A loop tryptophan, flanked by a histidine and a series of aspartates, marked the binding site on the target, a DUF2442 domain-containing protein from Pseudomonadota. The binder was a helical miniprotein of 80 residues. Nothing was tested at the bench, and all structures and effects on binding were computed.

Target sequence: MKTPPNIKDARIVGPLTVEIDWSTGETLRVDLSDLANPPFDALRNDEFFAKMQRDDWGHGLDWPDGLDMGADRLYELGREQAGLPTASEFNAWMQRNDLSLSGAAETLGMTRRMIAHYRTGSKPIPKVVGLACKWLEVERSKNHAPKGGHA

Starting binder: MSPEELFRRLVEEANRGPEPGLAFYRWIVERGLVDEVAEWARRRFGERAGEFLRAMASNLDDEMRIYRILSKLLRLARAQ

Co-folded model of the target and the binder:
């Protein structure tokens, strides 16, 4: 499995909110509020949250008592919150449309290798690709799903 | 090599990078030495150090998790 982007730097910018500089050159804010359930509910305490440290090699963020969160999870969440395509979203798109690796490559006019990278999250999915996926799904529903024709 | 020498070598390799650190950790695992090193680390650095050393053995096929655990061990070693 390809590795996710790693964290180059991170800083707290509010309660349950960090700003992360990624190896991709992106800077993304990540609101952790929806994840602050056990065992992560400790992050709701501002003093505990403030003890955040970046993993030495940027593979995650750490808090006291062994609590950590992986860079893959943080990157996906940051992308999602910025309205940018995620690997999870791309995989769901392929699944909903019954697309193989080859099928997605043909549909988007891309190589199978690039599709594989998007599926695993190893390369960021361009915004235009996400928009194309949404548009193609709308167009396919118009062309393939006749409305109420057999009642 | 004593458990202390093994731990020191692990830290030295990990300071060179996550890949050398993991390689030496695999060497420790292959020789059945995890428990000795973990127990020494527990006594020297506390319960978390022992837990981290054992947790890596349970996650040998998840390199990113091992790298995060090695980072935690490096932090503990530096804090002393």
């Amino acid at each position: 499995m390809k590795t996710p982007p790693n964290i180059k730097d991170a800083r707290i910018v509010g309660p349950l909110t960090v700003e992360i500089d990624w190896s991709t050159g992106e800077t993304l804010r990540v609101d952790l509020s929806d994840l602050a359930n056990p065992p992560f509910d400790a992050l709701r305490n501002d003093e505990f949250f403030a003890k955040m440290q970046r993993d030495d090699w940027g593979h995650g963020l750490d808090w006291p008592d062994g609590l950590d969160m992986g860079a893959d999870r943080l990157y996906e969440l940051g992308r999602e919150q910025a309205g940018l395509p995620t690997a999870s979203e791309f995989n769901a798109w392929m699944q909903r449309n019954d697309l193989s690796l080859s099928g997605a490559a043909e549909t988007l006019g891309m190589t199978r290798r690039m599709i594989a990278h998007y599926r695993t999250g190893s390369k960021p999915i361009p915004k235009v690709v996400g928009l194309a996926c949404k548009w193609l799904e709308v167009e396919r529903s118009k062309n393939h799903a006749p409305k109420g024709g057999h009642a | 090599m004593s458990p202390e020498e093994l731990f020191r070598r692990l830290v030295e390799e990990a300071n060179r990078g996550p890949e050398p650190g993991l390689a030496f950790y695999r060497w420790i695992v292959e020789r059945g030495l995890v428990d000795e090193v973990a127990e020494w680390a527990r006594r020297r650095f506390g319960e978390r150090a022992g837990e981290f050393l054992r947790a890596m053995a349970s996650n040998l096929d998840d390199e990113m998790r091992i790298y995060r655990i090695l980072s935690k061990l490096l932090r503990l070693a530096r804090a002393q």

Helix 5 of the binder supplied most of the initial interface. Its Y67, L70 and L74, joined by P18 of helix 2, lay against target W57, while its R68, K72, R75 and R78 paired with target aspartates. Each mutant was made from, and compared with, the best design up to that point, called the parent sequence.

## Mutant 1

Following F52Y/L73V, predicted binding to the target was enhanced. Neither original residue had a steady target contact. On helix 4, Y52, which adds a hydroxyl to the ring, now rested against target G66, whereas V73 on helix 5 remained unengaged. The tyrosine was thus the likelier contributor, although it was not tested alone. Both mutations were carried forward.

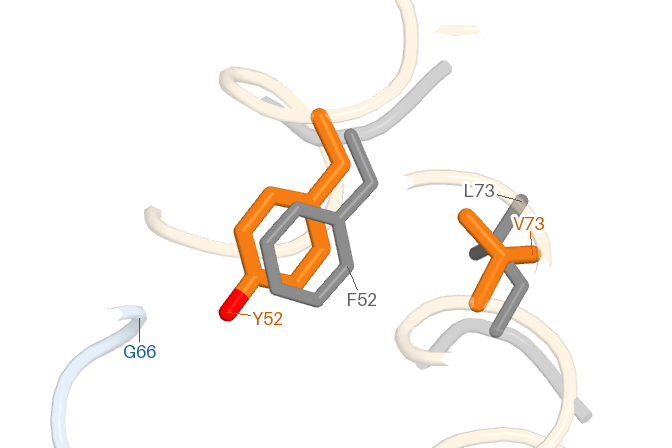
F52Y/L73V near target G66, with old side chains in gray, new ones in orange and target residues in blue. In every panel, a dashed line is a polar contact in that particular model; the description keeps to bonds found in a majority of the models.

## Mutant 2

R48P/S71R, within the binding region, was predicted to strongly disfavor binding. In the parent sequence, R48 on helix 4 hydrogen-bonded to the backbone of target D65, and S71 on helix 5 to target D55 and D56. The mutant could not be placed reliably on the target. Proline may have distorted its helix, and arginine may have been too bulky for the serine's niche.

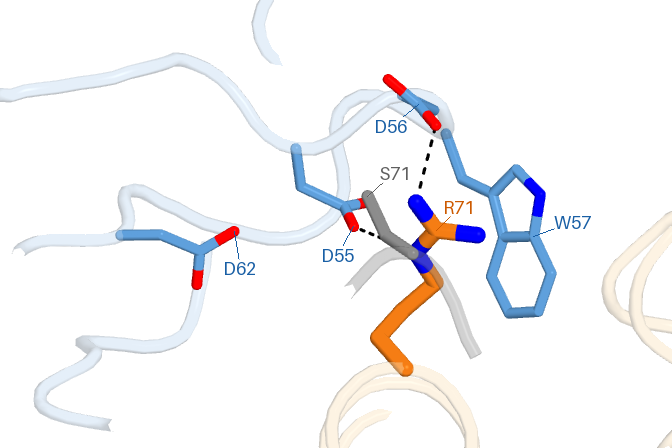
S71R beside target D55, D56, W57 and D62.

## Mutant 3

The M64Q/L70S mutant was expected to bind more weakly than the parent sequence. Binder M64 had leaned on target H59, and binder L70 on target W57. No dependable complex emerged, but polar replacements plausibly covered these rings less well than hydrophobic side chains had.

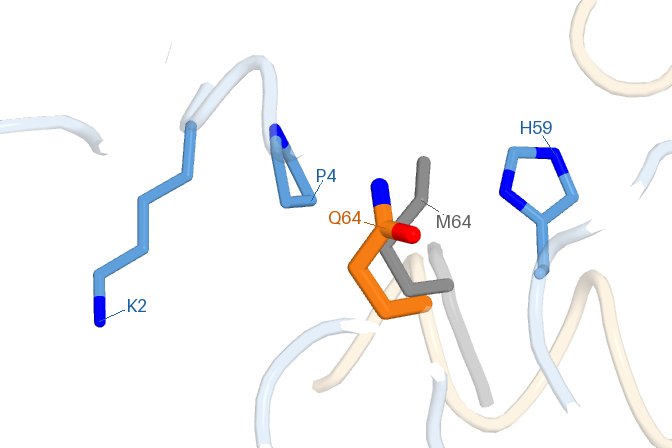
M64Q with target K2, P4 and H59.

## Mutant 4

Under R68N/R75A, computed affinity moved sharply downward. Binder R68 had formed a salt bridge with target D68 and lain against H59 and G70, while binder R75 had paired with target D62 and hydrogen-bonded to Q53. The new binding mode was uncertain, but short, neutral side chains could not supply these salt bridges.

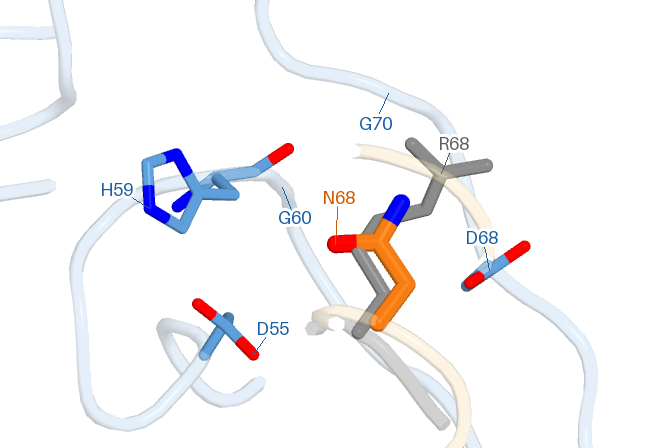
R68N laid onto the parent pose, near target H59, D68 and G70.

## Mutant 5

Following R68D/R78I, modelled binding was reduced. The first mutation put a negative charge where the binder had paired with target D68, and the second removed the partner of target D56, near the end of helix 5. Poorer charge complementarity was a reasonable explanation, though the mutant's own contacts could not be established.

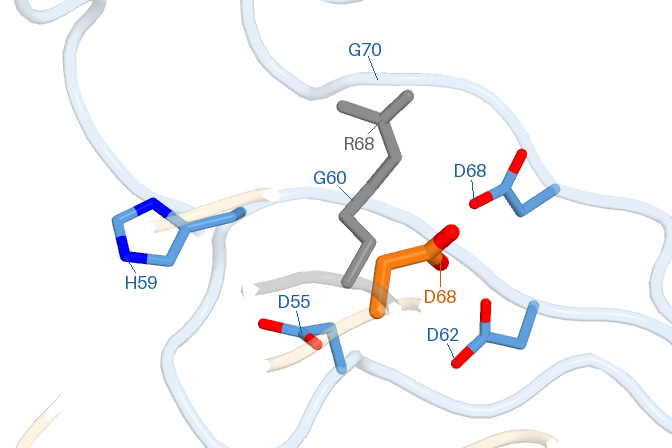
R68D superimposed on the parent pose, with target H59, D62 and D68.

## Mutant 6

At the interface, R48K/R68K/S71R was computed to weigh heavily against binding, and it left the binder's orientation unresolved. The lysines kept positive charge opposite target D65 and D68, but lacked arginine's flat, hydrogen-bonding guanidinium group. Crowding by S71R, shared with mutant 2, could also have explained the loss, so the tolerance for lysine remained unknown.

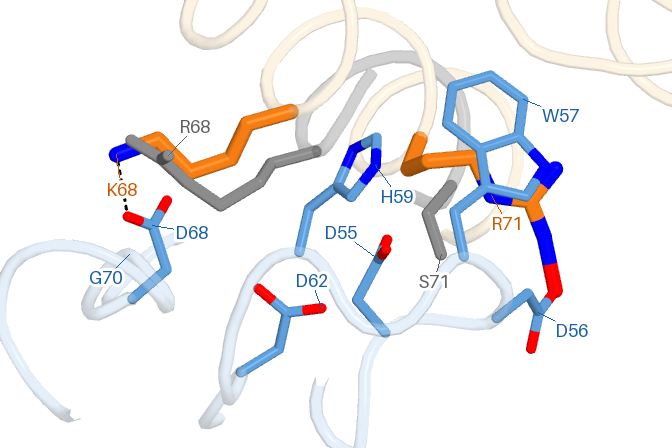
S71R and R68K among target D55, D56, W57, H59 and D68.

## Mutant 7

One would expect R68S/R75N to bind far more weakly than the parent sequence. Serine and asparagine can form hydrogen bonds, but lack the reach and charge with which the arginines had engaged target D68 and D62. As with mutant 4, no convincing complex was obtained, suggesting that polarity alone was insufficient at this pair of positions.

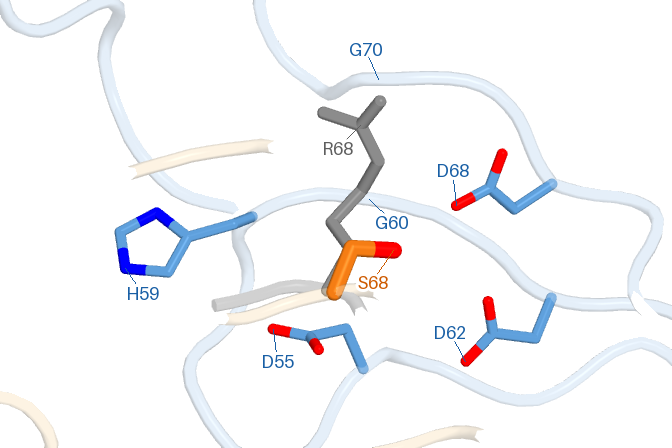
R68S overlaid on the parent pose, facing target H59, D68 and G70.

## Mutant 8

Under A14E/K72Q, predicted affinity fell steeply. Binder K72 had bridged target D62 and D68, and A14 on helix 1 had only grazed target W57. Both mutations made the binder more negative, probably a liability at an acidic site, and glutamate may also have crowded the tryptophan. The modelled arrangement was too uncertain to distinguish these effects.

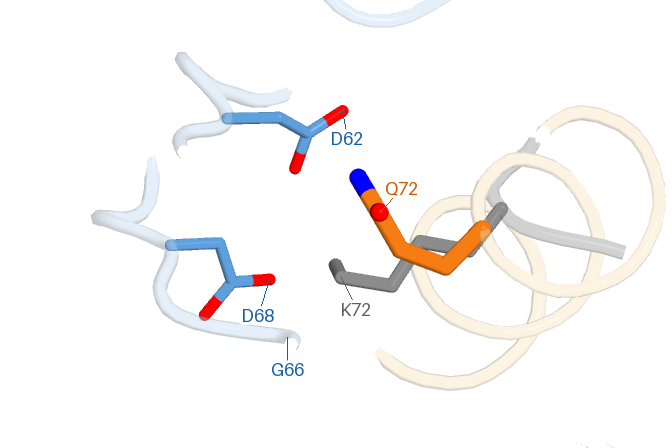
K72Q placed on the parent pose, with target D62, G66 and D68.

## Mutant 9

Following R48S/R68H, computed binding was greatly reduced, with no well-defined placement of the binder. The arginines had engaged target D65 and D68, respectively. Serine was probably too short to reach the former, while histidine, mostly uncharged at neutral pH, would be a poor salt-bridge partner for the latter.

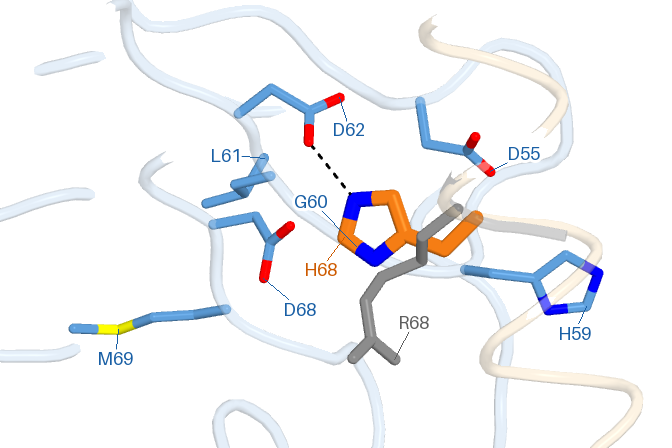
R68H near target H59, G60, D62 and D68.

## Mutant 10

R48Q/L74Y, on the binding face, markedly disfavored binding in the prediction. Binder L74 had sat against target W57, where a larger tyrosine may not have fitted, and glutamine may not have reproduced the hold of R48 on target D65. No trustworthy structure was available to check either idea.

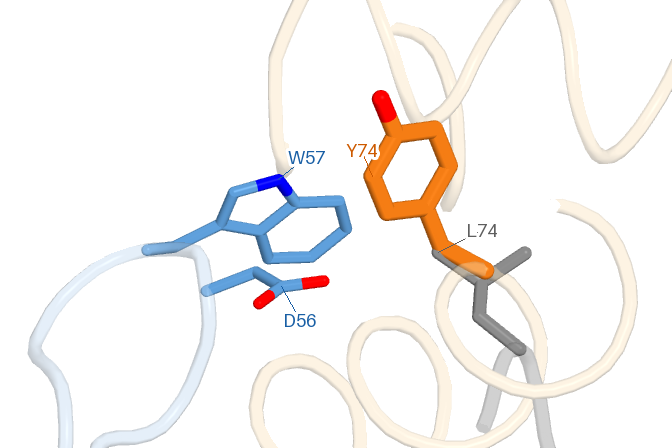
L74Y next to target D56 and W57.

## Mutant 11

The M64P/S71R/K72A mutant was expected to bind much less tightly than the parent sequence, and its contacts could not be assigned. Each mutation carried a risk for helix 5. Proline could disturb the backbone near target H59, arginine could crowd target D55 and D56, and alanine removed the charge that had paired with target D62 and D68.

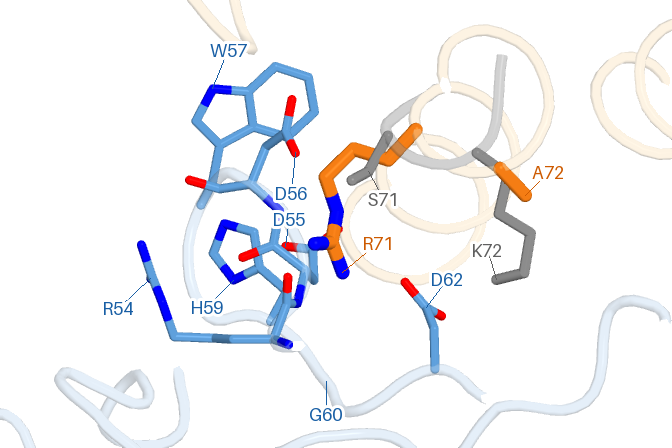
S71R and K72A laid onto the parent pose, with target D55, D56, W57 and D62.

## Mutant 12

Under P18I/R68G, modelled affinity dropped substantially. Binder P18 had touched target W57, and the branched isoleucine may have fitted there less well. Glycine removed the entire side chain that had contacted target H59, D68 and G70, and it also tends to destabilize helices. No clear binding mode was found.

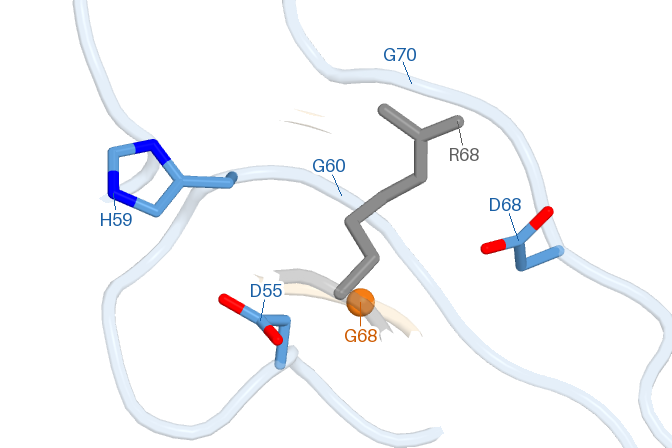
R68G superimposed on the parent pose, opposite target H59, D68 and G70.

## Mutant 13

Following R48M/L74F, predicted binding was severely weakened, and the complex was poorly defined. Methionine could not donate the side-chain hydrogen bond that R48 had made to target D65. Phenylalanine, like tyrosine before it, may have been an awkward neighbor for target W57, but both rings were tested only alongside the loss of R48.

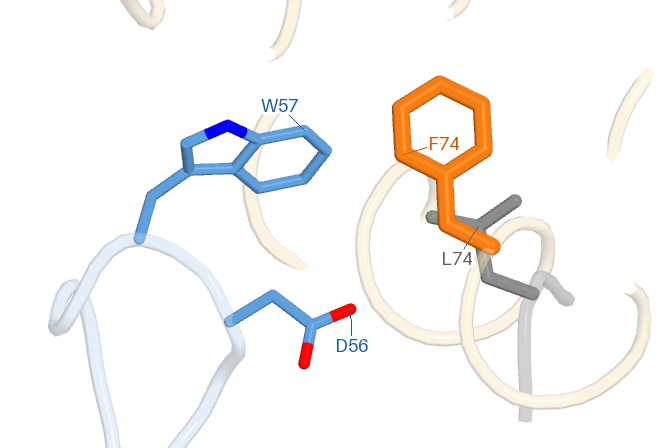
L74F beside target D56 and W57.

## Mutant 14

Within the binder's hydrophobic patch, M64A/L70F/L74V was predicted to be highly unfavorable. It shortened the side chain facing target H59 and reshaped the leucine surface against target W57. The new geometry was unreliable, but because every replacement was nonpolar, the result suggested that size and shape mattered as well as hydrophobicity.

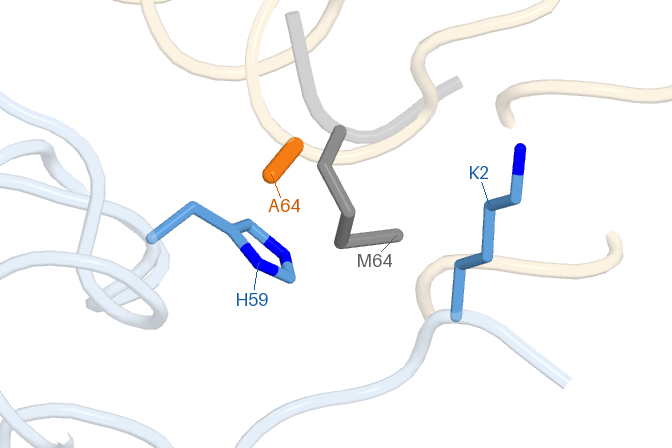
M64A with target K2 and H59.

## Mutant 15

One would expect much weaker binding from R68S/K72E/R75H than from the parent sequence. These mutations stripped helix 5 of the basic cluster that had paired with target D62 and D68, and put a carboxylate at its center. Lost attraction and added repulsion probably explained why no credible complex emerged.

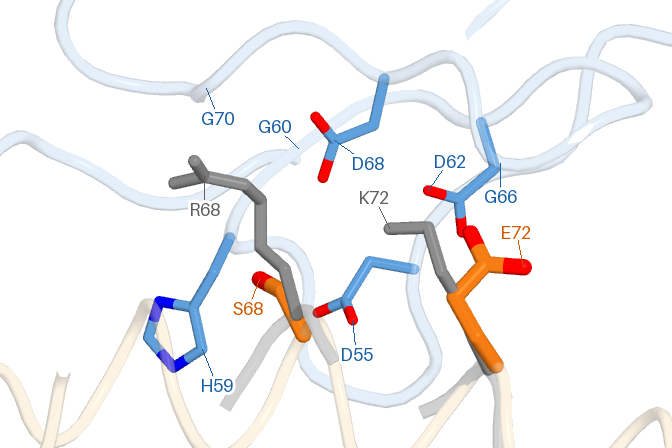
K72E and R68S overlaid on the parent pose, near target H59, D62, G66 and D68.

## Mutant 16

Under L53F/Y67R, predicted affinity moved sharply upward from that of the parent sequence, still mutant 1. Binder R67 lay against target W57 and H59 as the tyrosine had, and added a hydrogen bond to H59. Binder A14 also settled against W57. Arginine can stack on aromatic rings, and its charge may have suited the acidic surroundings. Position 53 on helix 4 had no steady target contact before or after, although an indirect contribution could not be excluded. Both mutations were retained.

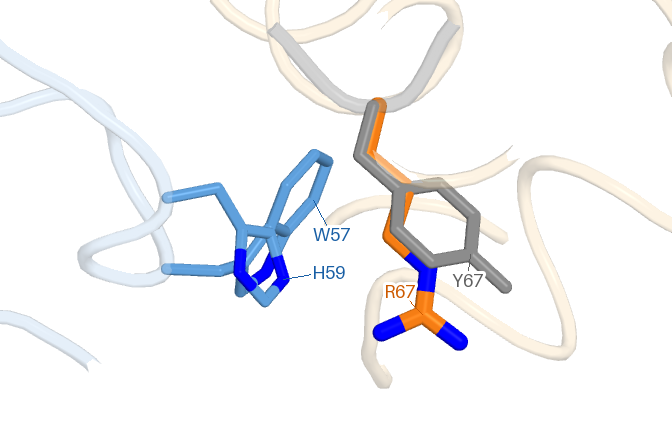
Y67R with target W57 and H59.

## Mutant 17

Following R48V/Y52D/R68A, computed binding fell far below that of the new parent sequence. There, binder R48 and R68 had formed salt bridges with target D65 and D68, and Y52 had lightly brushed target D65 and G66. The mutant's placement was uncertain, but it lacked those arginines and carried an aspartate that target D65 may have repelled.

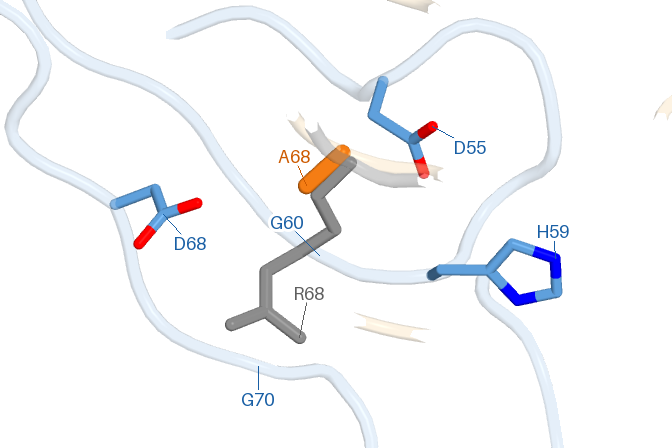
R68A placed on the parent pose, with target H59, D68 and G70.

## Mutant 18

P18I/L74N, within the binding region, was modelled as strongly disfavoring binding. Both original residues had rested on target W57. Polar asparagine was probably a poor substitute for leucine against the indole ring, and isoleucine may have fitted badly, as proposed for mutant 12. No reliable structure emerged to separate their effects.

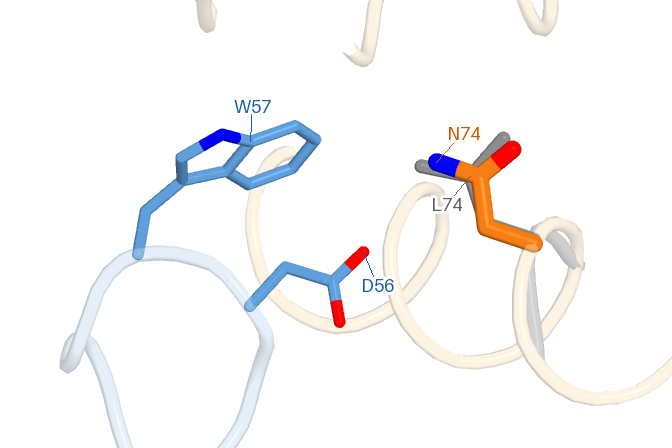
L74N laid onto the parent pose, beside target D56 and W57.

## Mutant 19

The P20A/I66V/K72R mutant was expected to bind more tightly than the parent sequence. Binder R72 kept the salt bridge to target D68, but lay against D62 instead of pairing with it, and binder R68 gained a contact with target G60. Positions 20 and 66, on helices 2 and 5, made no persistent target contact in either design. This exchange of contacts did not clearly explain the gain. All three mutations were kept.

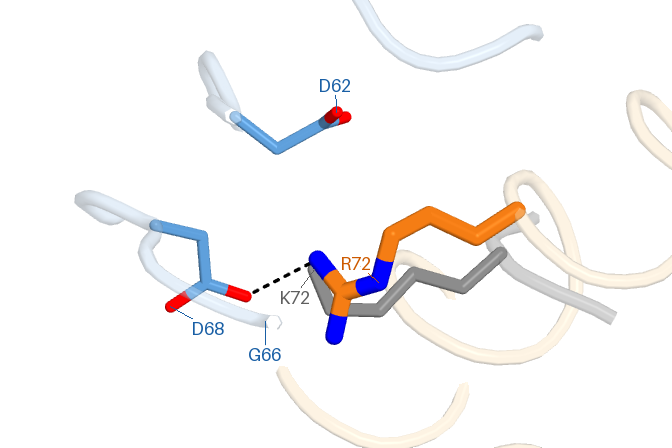
K72R near target D62, G66 and D68.

## Final design and target preferences

Mutant 19 was the best design overall. It carried P20A/F52Y/L53F/I66V/Y67R/K72R/L73V, had a confidently modelled interface and was predicted to bind far better than the starting binder.

Final sequence: MSPEELFRRLVEEANRGPEAGLAFYRWIVERGLVDEVAEWARRRFGERAGEYFRAMASNLDDEMRVRRILSRVLRLARAQ

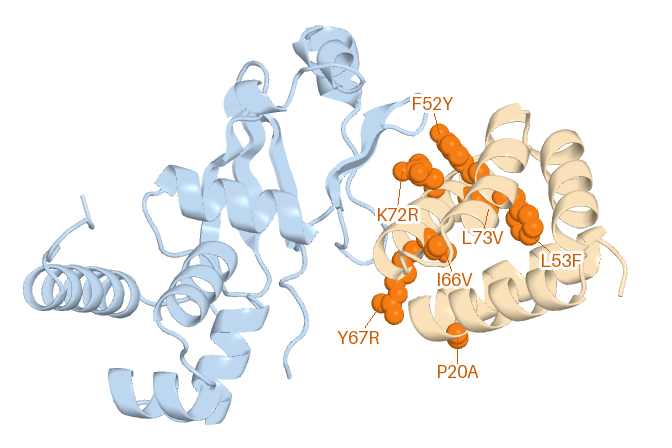
The final complex, with the target in pale blue, the binder in pale orange and side chains that differ from the start as orange spheres.

The predictions favored a close-fitting nonpolar surface around the target's rings, with binder A14, P18, L70 and L74 against W57 and binder M64 against H59. Arginine at binder position 67 touched both rings and hydrogen-bonded to the histidine. A small polar serine at 71 hydrogen-bonded to target D56, and tyrosine at 52 to the backbone of target G66.

Around this core, they favored long, positively charged side chains: binder R48 paired with target D65, R68 and R72 with target D68, R75 with target D62, and R78 with target D56.

Because mutations always came in groups, preferences at single positions remained inferences. With that limit, the predictions argued against neutral or acidic replacements for the basic residues, a bulky residue at 71, proline at helical positions 48 and 64, and polar or differently shaped substitutes for the nonpolar residues that met target W57 and H59.